# Fitting a nanobody to a mixed polar and nonpolar site on a GNAT acetyltransferase

This site on a gammaproteobacterial GNAT family N-acetyltransferase poses an awkward chemical problem. Acidic side chains and exposed backbone sit right beside prolines and a tyrosine ring, so a binder has to cover nonpolar surface without stranding the polar groups that it takes away from water. All structures and outcomes here are computed predictions and may not reflect real binding.

Target sequence: MSDVYVQANTGHSIELANDSQLSVVSDILGDAFTHDPVFAWFAGNPDIYAAFFRAEAEALYKDYGEIYISGEHSAAAMWLPPGVSSKVPLHWRSLLVFWKIFYNAVIQGCRRGLLIDRLCAEHHMREPHYYLHAIGVKLDYQGSGIGSALLKQGLLDCDAQHMPAYLESSNEKNNPLYERHGFEVQSAIRVPDGGPTLWAMKRAPRL

Starting nanobody: EVQLVESGGGLVQAGGSLRLSCVASGIESLEGIHAWYRQPPGNERDWVATIRKSPTFFADSVKGRFTVSRDNAKNTLYLQMNSLEPEDTATYYCWDSKSRIWGQGTLVTVSS

Predicted starting complex, target first:
């Protein structure tokens, strides 16, 4: 039986995803990120976004992180606990995604992805923290409060452990959501050459 | 219902060693993310180690001195603490992410 976290304040069912649900999680996040400006800039093809999230889940998040999914499979989030490196280990699924990026986005797409990774690493919080790598609600379900419920679920772990949370917002339209939950912008991560801006955001634990 | 019980704390001289145990009951296996935290007297709880599969991750202040092991047959996590320093004095807690529970804690006192 999968664990179910019931949040009285949200009315949505949020649970930890098991290993058999990685494809569902990746499809949710791929759909949610369809209009994401960072993915548009470095990958450019929404058809591969689900494969990208699947590769990350297989290589890192299933073994070292926490993956949350809504009970109706409309929203998902991927977190790393304190101390876990966000660098994606080499994995055969990661190689397949890099191949698809190379084939479709040639050399520029690979260069852009590495640049974003380097810039984000330079801004990354150094103190122990929970890291929210990705959070997304399927486009058809946006505006229903599910995104807030997902975020609250992960933040309960942060507060129970008196641990800050950190994220890099890839889309400015989402910053108000994070700010309502106590995140504050620490720096802007400006990608050169017509690239997007990301926002490094930190949240102090609540007592 | 899941319970975590820490044990193995006590008084030790600087440079000494202790092994802490965290026994989990109410679960079939140690499948979630687990962590060791410590709370020094009069201070907030500090992260010490994150454990799931391999590898295990440690705070910089304990890296190289502490190790973790587990006995899945007994649903027990171990924290081996070597080369203890007075700054390691704290109540040590085990955390289970899946059930979101703490153990009761076990006190470690390192005298100089």
């Amino acid at each position: 039986m999968s664990d179910v976290y019931v949040q009285a304040n949200t009315g949505h069912s949020i649970e930890l995803a098991n290993d058999s649900q990685l494809s569902v999680v990746s499809d949710i996040l791929g759909d949610a990120f369809t209009h994401d400006p960072v993915f548009a800039w470095f990958a450019g093809n929404p058809d591969i976004y689900a494969a990208f999230f699947r590769a990350e889940a297989e290589a890192l998040y299933k073994d070292y992180g926490e993956i949350y999914i809504s009970g109706e499979h409309s929203a998902a989030a991927m977190w790393l606990p304190p101390g876990v490196s966000s660098k994606v280990p080499l994995h055969w699924r990661s190689l397949l995604v890099f191949w698809k990026i190379f084939y479709n986005a040639v050399i520029q797409g690979c260069r852009r992805g590495l640049l974003i990774d380097r810039l984000c690493a330079e801004h990354h919080m150094r103190e122990p923290h929970y890291y929210l790598h990705a959070i997304g609600v399927k486009l058809d379900y946006q505006g229903s409060g599910i995104g807030s419920a997902l975020l609250k679920q992960g933040l309960l772990d942060c507060d129970a452990q008196h641990m800050p949370a950190y994220l890099e917002s890839s889309n400015e339209k989402n910053n108000p959501l994070y700010e309502r939950h106590g995140f504050e912008v620490q720096s802007a991560i400006r990608v050169p050459d017509g690239g997007p801006t990301l926002w490094a955001m930190k949240r102090a634990p609540r007592l | 219902e899941v319970q975590l019980v820490e044990s193995g704390g006590g008084l030790v001289q600087a440079g000494g060693s202790l092994r802490l145990s965290c026994v989990a009951s109410g679960i079939e296996s140690l499948e979630g993310i687990h962590a060791w935290y410590r709370q020094p007297p009069g201070n907030e709880r500090d992260w010490v180690a994150t454990i799931r599969k391999s590898p295990t991750f440690f705070a910089d202040s304990v890296k190289g001195r502490f190790t973790v092991s587990r006995d899945n047959a007994k649903n027990t996590l171990y924290l081996q603490m070597n080369s203890l320093e007075p700054e390691d004095t704290a109540t040590y807690y085990c955390w289970d992410s899946k059930s979101r529970i703490w153990g009761q804690g076990t006190l470690v006192t390192v005298s100089s």

Numbering runs sequentially along each chain, without an antibody scheme. Initially, the binder's CDR2 lies against the target's K62 to G65, where a helix ends, and its P81 to V84 loop. CDR3 and nearby framework residues meet the target helix carrying D157 and Q161. Each variant is built on the running best and compared with it.

## CDR1 beside the target's E66

The first change is I33E, at a CDR1 isoleucine resting on the target's G65, E66 and P81. The predicted interaction loses a great deal of strength against the running best. The model finds no convincing placement for the binder, so there are no new contacts to inspect. A plausible cause is that the new carboxylate would face the target's E66 while giving up nonpolar contact with P81.

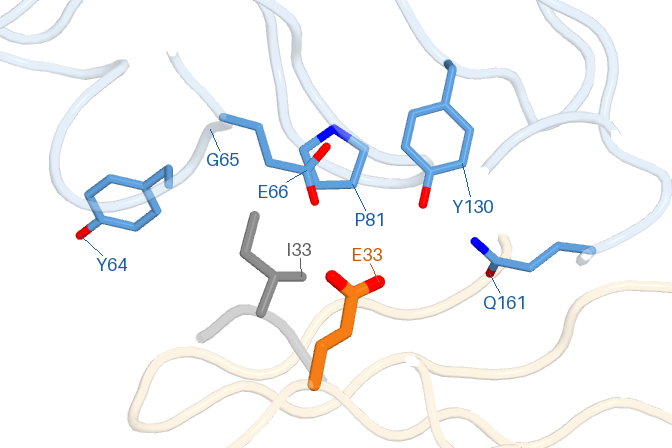
I33E near the target's G65, E66 and P81, with the old side chain in gray, the new one in orange and target residues in blue. Here and below, any dashes link polar atoms that lie close in one sampled model; some don't hold up in repeat predictions, and the text doesn't count them.

## CDR2 along the helix end and the P81 loop

R52Y replaces an arginine that hydrogen bonds to the backbone of the target's K62 and G65 and lies against D63. In the prediction, this seems to diminish affinity sharply, and no reliable complex emerges. Helix ends of this kind expose carbonyl oxygens that suit a flexible, positively charged donor, a role that a stiff, neutral ring probably cannot fill.

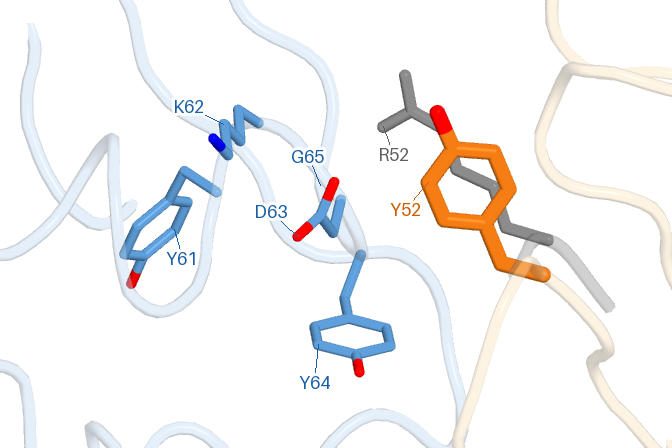
R52Y beside the target's Y61 to G65.

Next is P55F, where the binder's proline sits against the target's Y64. With this change, the design likely ranks far below the running best as a binder. Phenylalanine still meets Y64 and also reaches the target's P89. However, the binder's T50 loses its contacts with P81 and P82, and its S54 loses a backbone hydrogen bond to Y64. The bulky ring may be pushing CDR2 out of position.

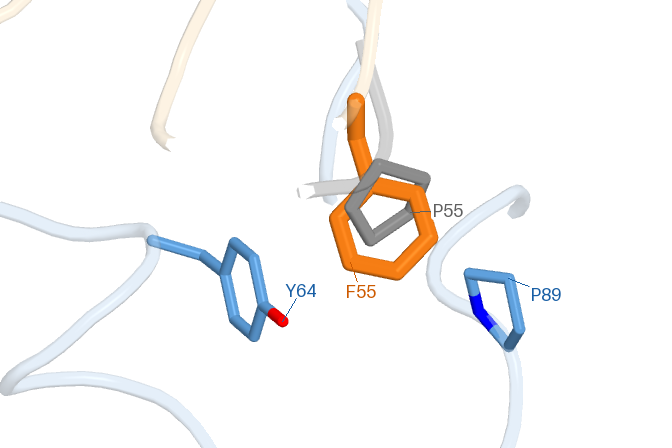
P55F with the target's Y64 and P89.

T50L alters a threonine that touches the target's P81 and hydrogen bonds to the P82 backbone. The modelled interaction is much weaker than that of the running best, with no dependable binding pose. Leucine is larger and has no hydroxyl, so either crowding or the missing hydrogen bond could be responsible.

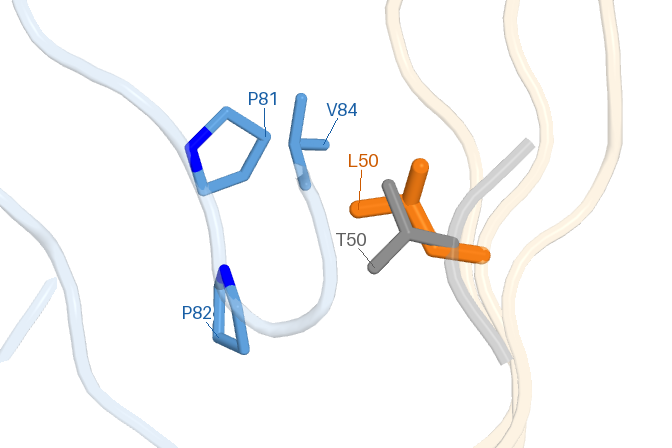
T50L next to the target's P81, P82 and V84.

P55Y returns to the proline against the target's Y64. This change seems to reduce predicted affinity. Tyrosine keeps the Y64 contact, but the binder's T50 leaves P81, and hydrogen bonds from its S54 to Y64 and its S97 to E66 disappear. The penalty is smaller than with phenylalanine, yet both rings appear to disturb more than they add.

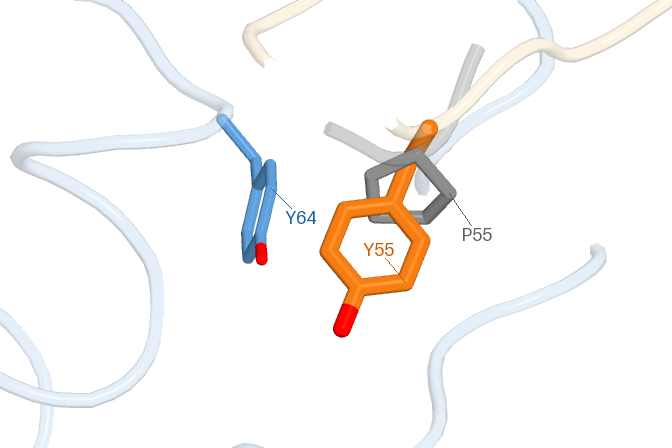
P55Y alongside the target's Y64.

R52H puts histidine in place of the arginine that bonds to the target's K62 and G65 backbone. The design is expected to rank well below the running best. Histidine bonds to the D63 backbone instead and touches D63 and Y64, while the binder's S54 and S97 lose their hydrogen bonds to Y64 and E66. Being shorter and mostly uncharged, it probably cannot reproduce the original anchor.

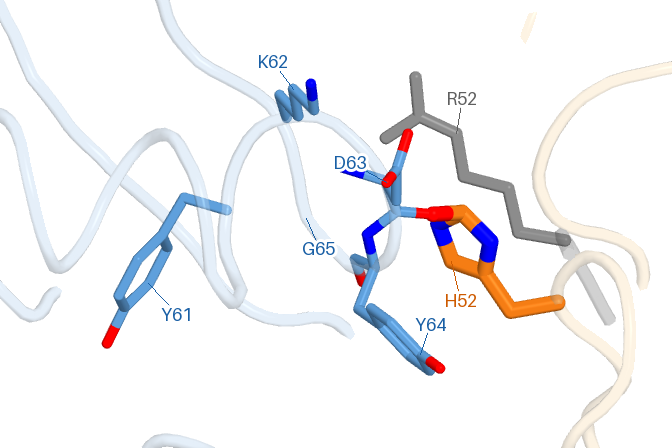
R52H with the target's K62, D63, Y64 and G65.

## CDR2 together with position 97 in CDR3

R52Y+K53L+S54A+S97N changes several polar contacts at once. The binder's R52 bonds to the target's K62 and G65 backbone, K53 forms a salt bridge with D63, the S54 backbone bonds to Y64, and S97 bonds to E66. The computed interaction loses much of its strength against the running best, and the binder has no trustworthy placement. R52Y does the same alone, so this says little about the other changes.

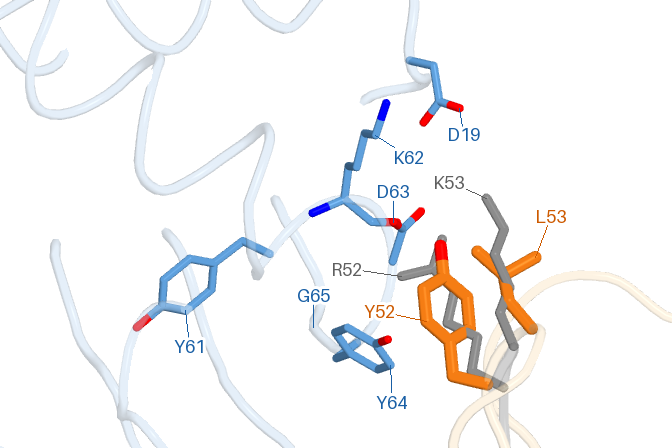
R52Y and K53L, overlaid on the running best's pose, near the target's D19 and K62 to G65.

R52S+K53L+F57Y+S97L alters the same arginine, lysine and CDR3 serine, along with a phenylalanine that covers the target's Y64, G83 and V84. Predicted affinity falls steeply. The binder's S52 merely touches Y64, L53 finds no lasting partner, Y57 retains only G83 and V84, and L97 rests on E66 without a hydrogen bond. Contacts also shift around the binder's I33, Y37, T50 and R100. Removing positive charges and donors from an acidic patch is a likely cause, though no single change can be blamed.

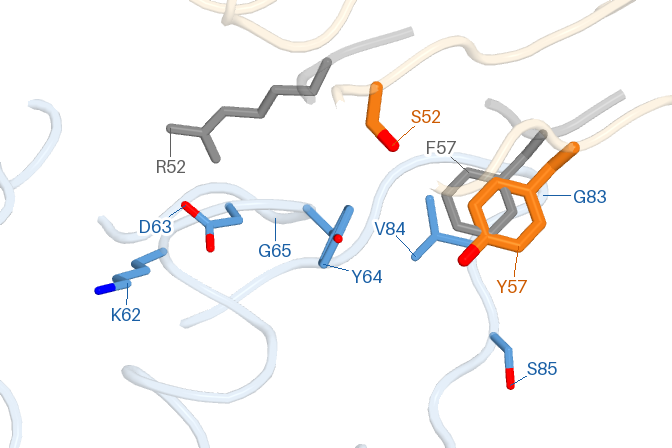
F57Y and R52S with the target's K62 to G65, G83 and V84.

## The two sides of CDR2

F57T shrinks the ring that spans the target's Y64, G83 and V84. The design likely ranks below the running best as a binder. Threonine holds on to G83 and V84 but misses Y64, and hydrogen bonds from the binder's T50 to P82 and its S54 to Y64 are lost. In this version of CDR2, the ring may help seat the loop.

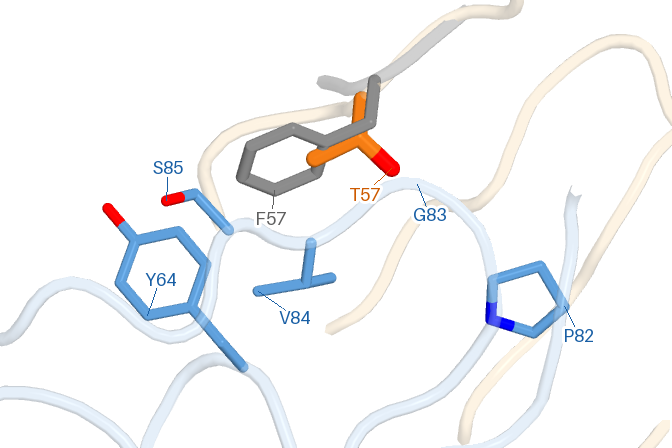
F57T near the target's Y64 and P82 to S85.

R52N offers a short amide in place of the arginine bonded to the target's K62 and G65 backbone. The predicted interaction loses strength against the running best. Asparagine only touches Y64, and the binder's T50, F57 and R100 lose contact with the target's P81, Y64 and Y5, respectively. Hydrogen bonding ability alone seems insufficient here without reach or charge.

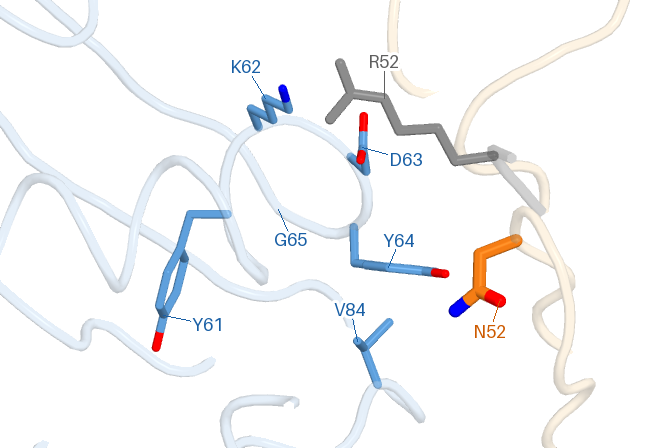
R52N beside the target's Y61 to G65 and V84.

K53R changes the lysine that lies against the target's D63 and forms a salt bridge with it. This seems to enhance predicted affinity, and the variant becomes the running best. Arginine retains D63 and adds a salt bridge to the target's D19, although the binder's R100 leaves Y5. The longer side chain and broad guanidinium group probably let it serve both carboxylates.

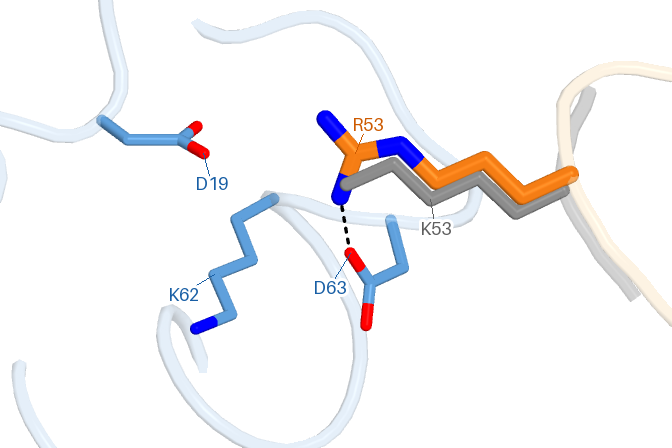
K53R with the target's D19, K62 and D63.

## CDR1 behind the contact surface

H34N, made with R53 in place, changes a histidine that has no persistent contact with the target. The design is expected to rank far below the running best, and the model cannot settle on a pose. Target contacts do not explain this, but the histidine may support the binder's own structure.

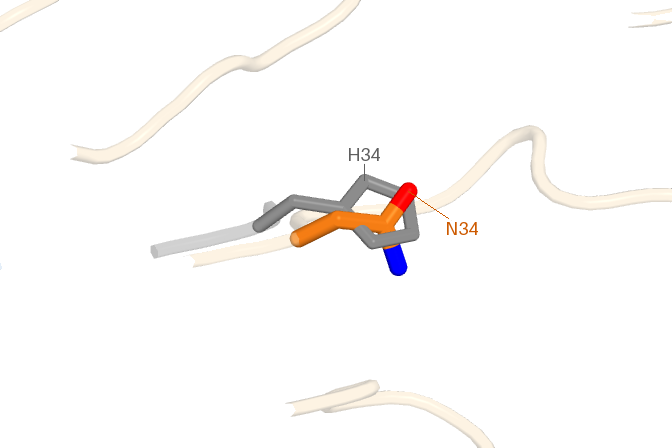
H34N, with no target residue near enough to be drawn.

## CDR2 and CDR3 around the target's Y64 and E66

R52K+P55A+F57T+S97N alters the arginine bonded to the target's K62 and G65 backbone, the proline on Y64, the phenylalanine on Y64, G83 and V84, and the serine bonded to E66. The modelled interaction gains strength over the running best, and all of these changes are carried forward.

The binder's K52 preserves the backbone bonds and touches D63 and Y64, while A55 stays on Y64. Its T57 covers G83 and V84 and bonds to the P82 backbone, which T50 no longer does. Its N97 bonds to the target's E66, Y130 and Q161. The binder's R53 also gains a bond to the K62 backbone, while S54 loses its bond to Y64. The richer polar network may explain the gain, but the credit belongs to the set. F57T is unfavorable alone in the starting design, so its effect may depend on its neighbors, or they may simply outweigh it.

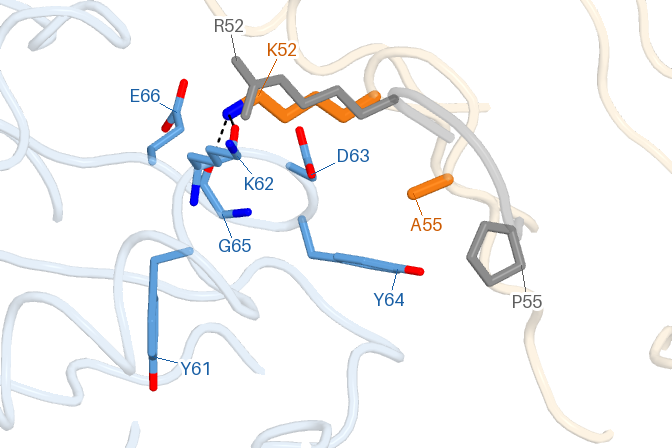
R52K and P55A beside the target's Y61 to E66.

K52R+R53K+A55P+T57F restores the original CDR2 while keeping N97. Before the change, the binder's K52 bonds to the target's K62 and G65 backbone, R53 pairs with D19 and D63, A55 touches Y64, and T57 lies along P82 to V84. The reversal seems to diminish predicted affinity, so it is not kept.

The binder's R52 now bonds to the K62 and D63 backbone, K53 pairs only with D63, and P55 and F57 both meet Y64. Its T50 and S54 recover their hydrogen bonds, but N97 loses Q161 and R100 trades its bond to the target's Q153 for one to Y68. Evidently N97 alone does not reproduce the accumulated gain, though this variant cannot separate the CDR2 changes.

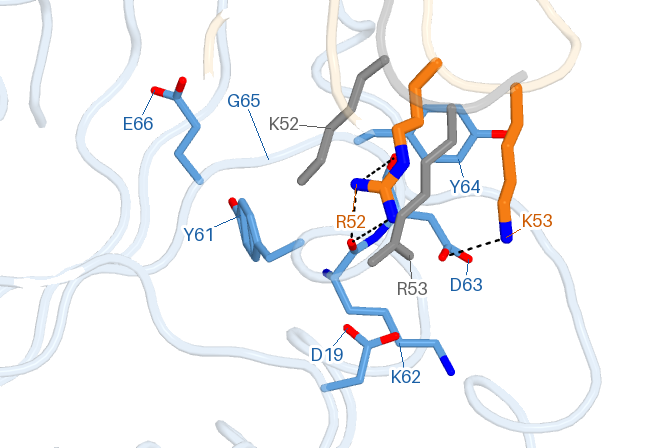
K52R and R53K with the target's D19 and K62 to E66.

## CDR1 over the target's E66 and P81

I33L swaps the isoleucine against the target's E66 and P81 for its isomer. With this change, the design likely ranks above the running best as a binder, and leucine is kept. It touches the same residues, while the binder's K98 gains contact with the target's L16. The different branching may fit better, but the contacts give no clear explanation.

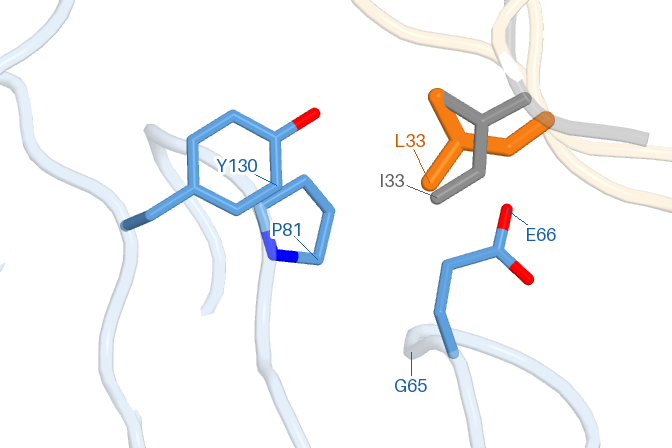
I33L near the target's G65, E66, P81 and Y130.

## The interface as a whole

The best design overall carries I33L+R52K+K53R+P55A+F57T+S97N. It is predicted to bind far better than the starting nanobody, with a confidently modelled interface in which the binder's K52 also forms a salt bridge with the target's E66.

Final sequence: EVQLVESGGGLVQAGGSLRLSCVASGIESLEGLHAWYRQPPGNERDWVATIKRSATTFADSVKGRFTVSRDNAKNTLYLQMNSLEPEDTATYYCWDNKSRIWGQGTLVTVSS

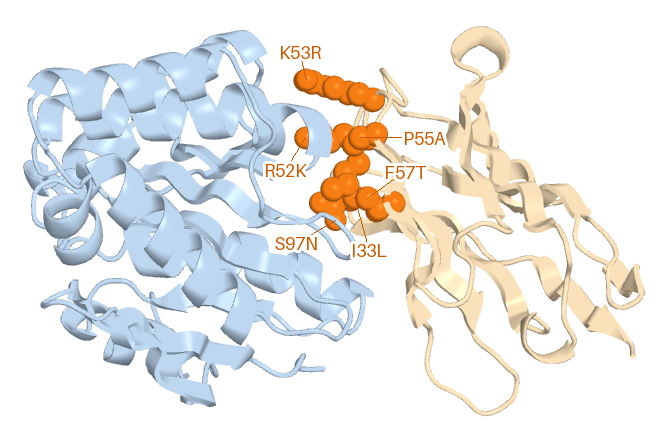
The final complex, with the target in pale blue, the binder in pale orange and side chains that differ from the start as orange spheres.

The predictions favor long, positively charged side chains at the target's helix end: lysine or arginine at binder position 52 for the K62 and G65 backbone, and arginine at 53 for D19 and D63. They favor an aliphatic residue at 33, with leucine ahead of isoleucine, and compact residues at 50 and 55. Threonine at 57 and asparagine at 97 supply useful-looking hydrogen bonds, but are supported only as part of a combination.

The binder's Y37, W95, R100 and W102 hold the target's D157 to Q161 region, and its W47 covers P82, G83 and P128. None of these is varied, so their importance is inferred from contacts alone. The predictions argue against an acid at binder position 33, leucine at 50, short or aromatic residues at 52 and large rings at 55. They also favor keeping the binder's H34, even though it makes no steady contact with the target.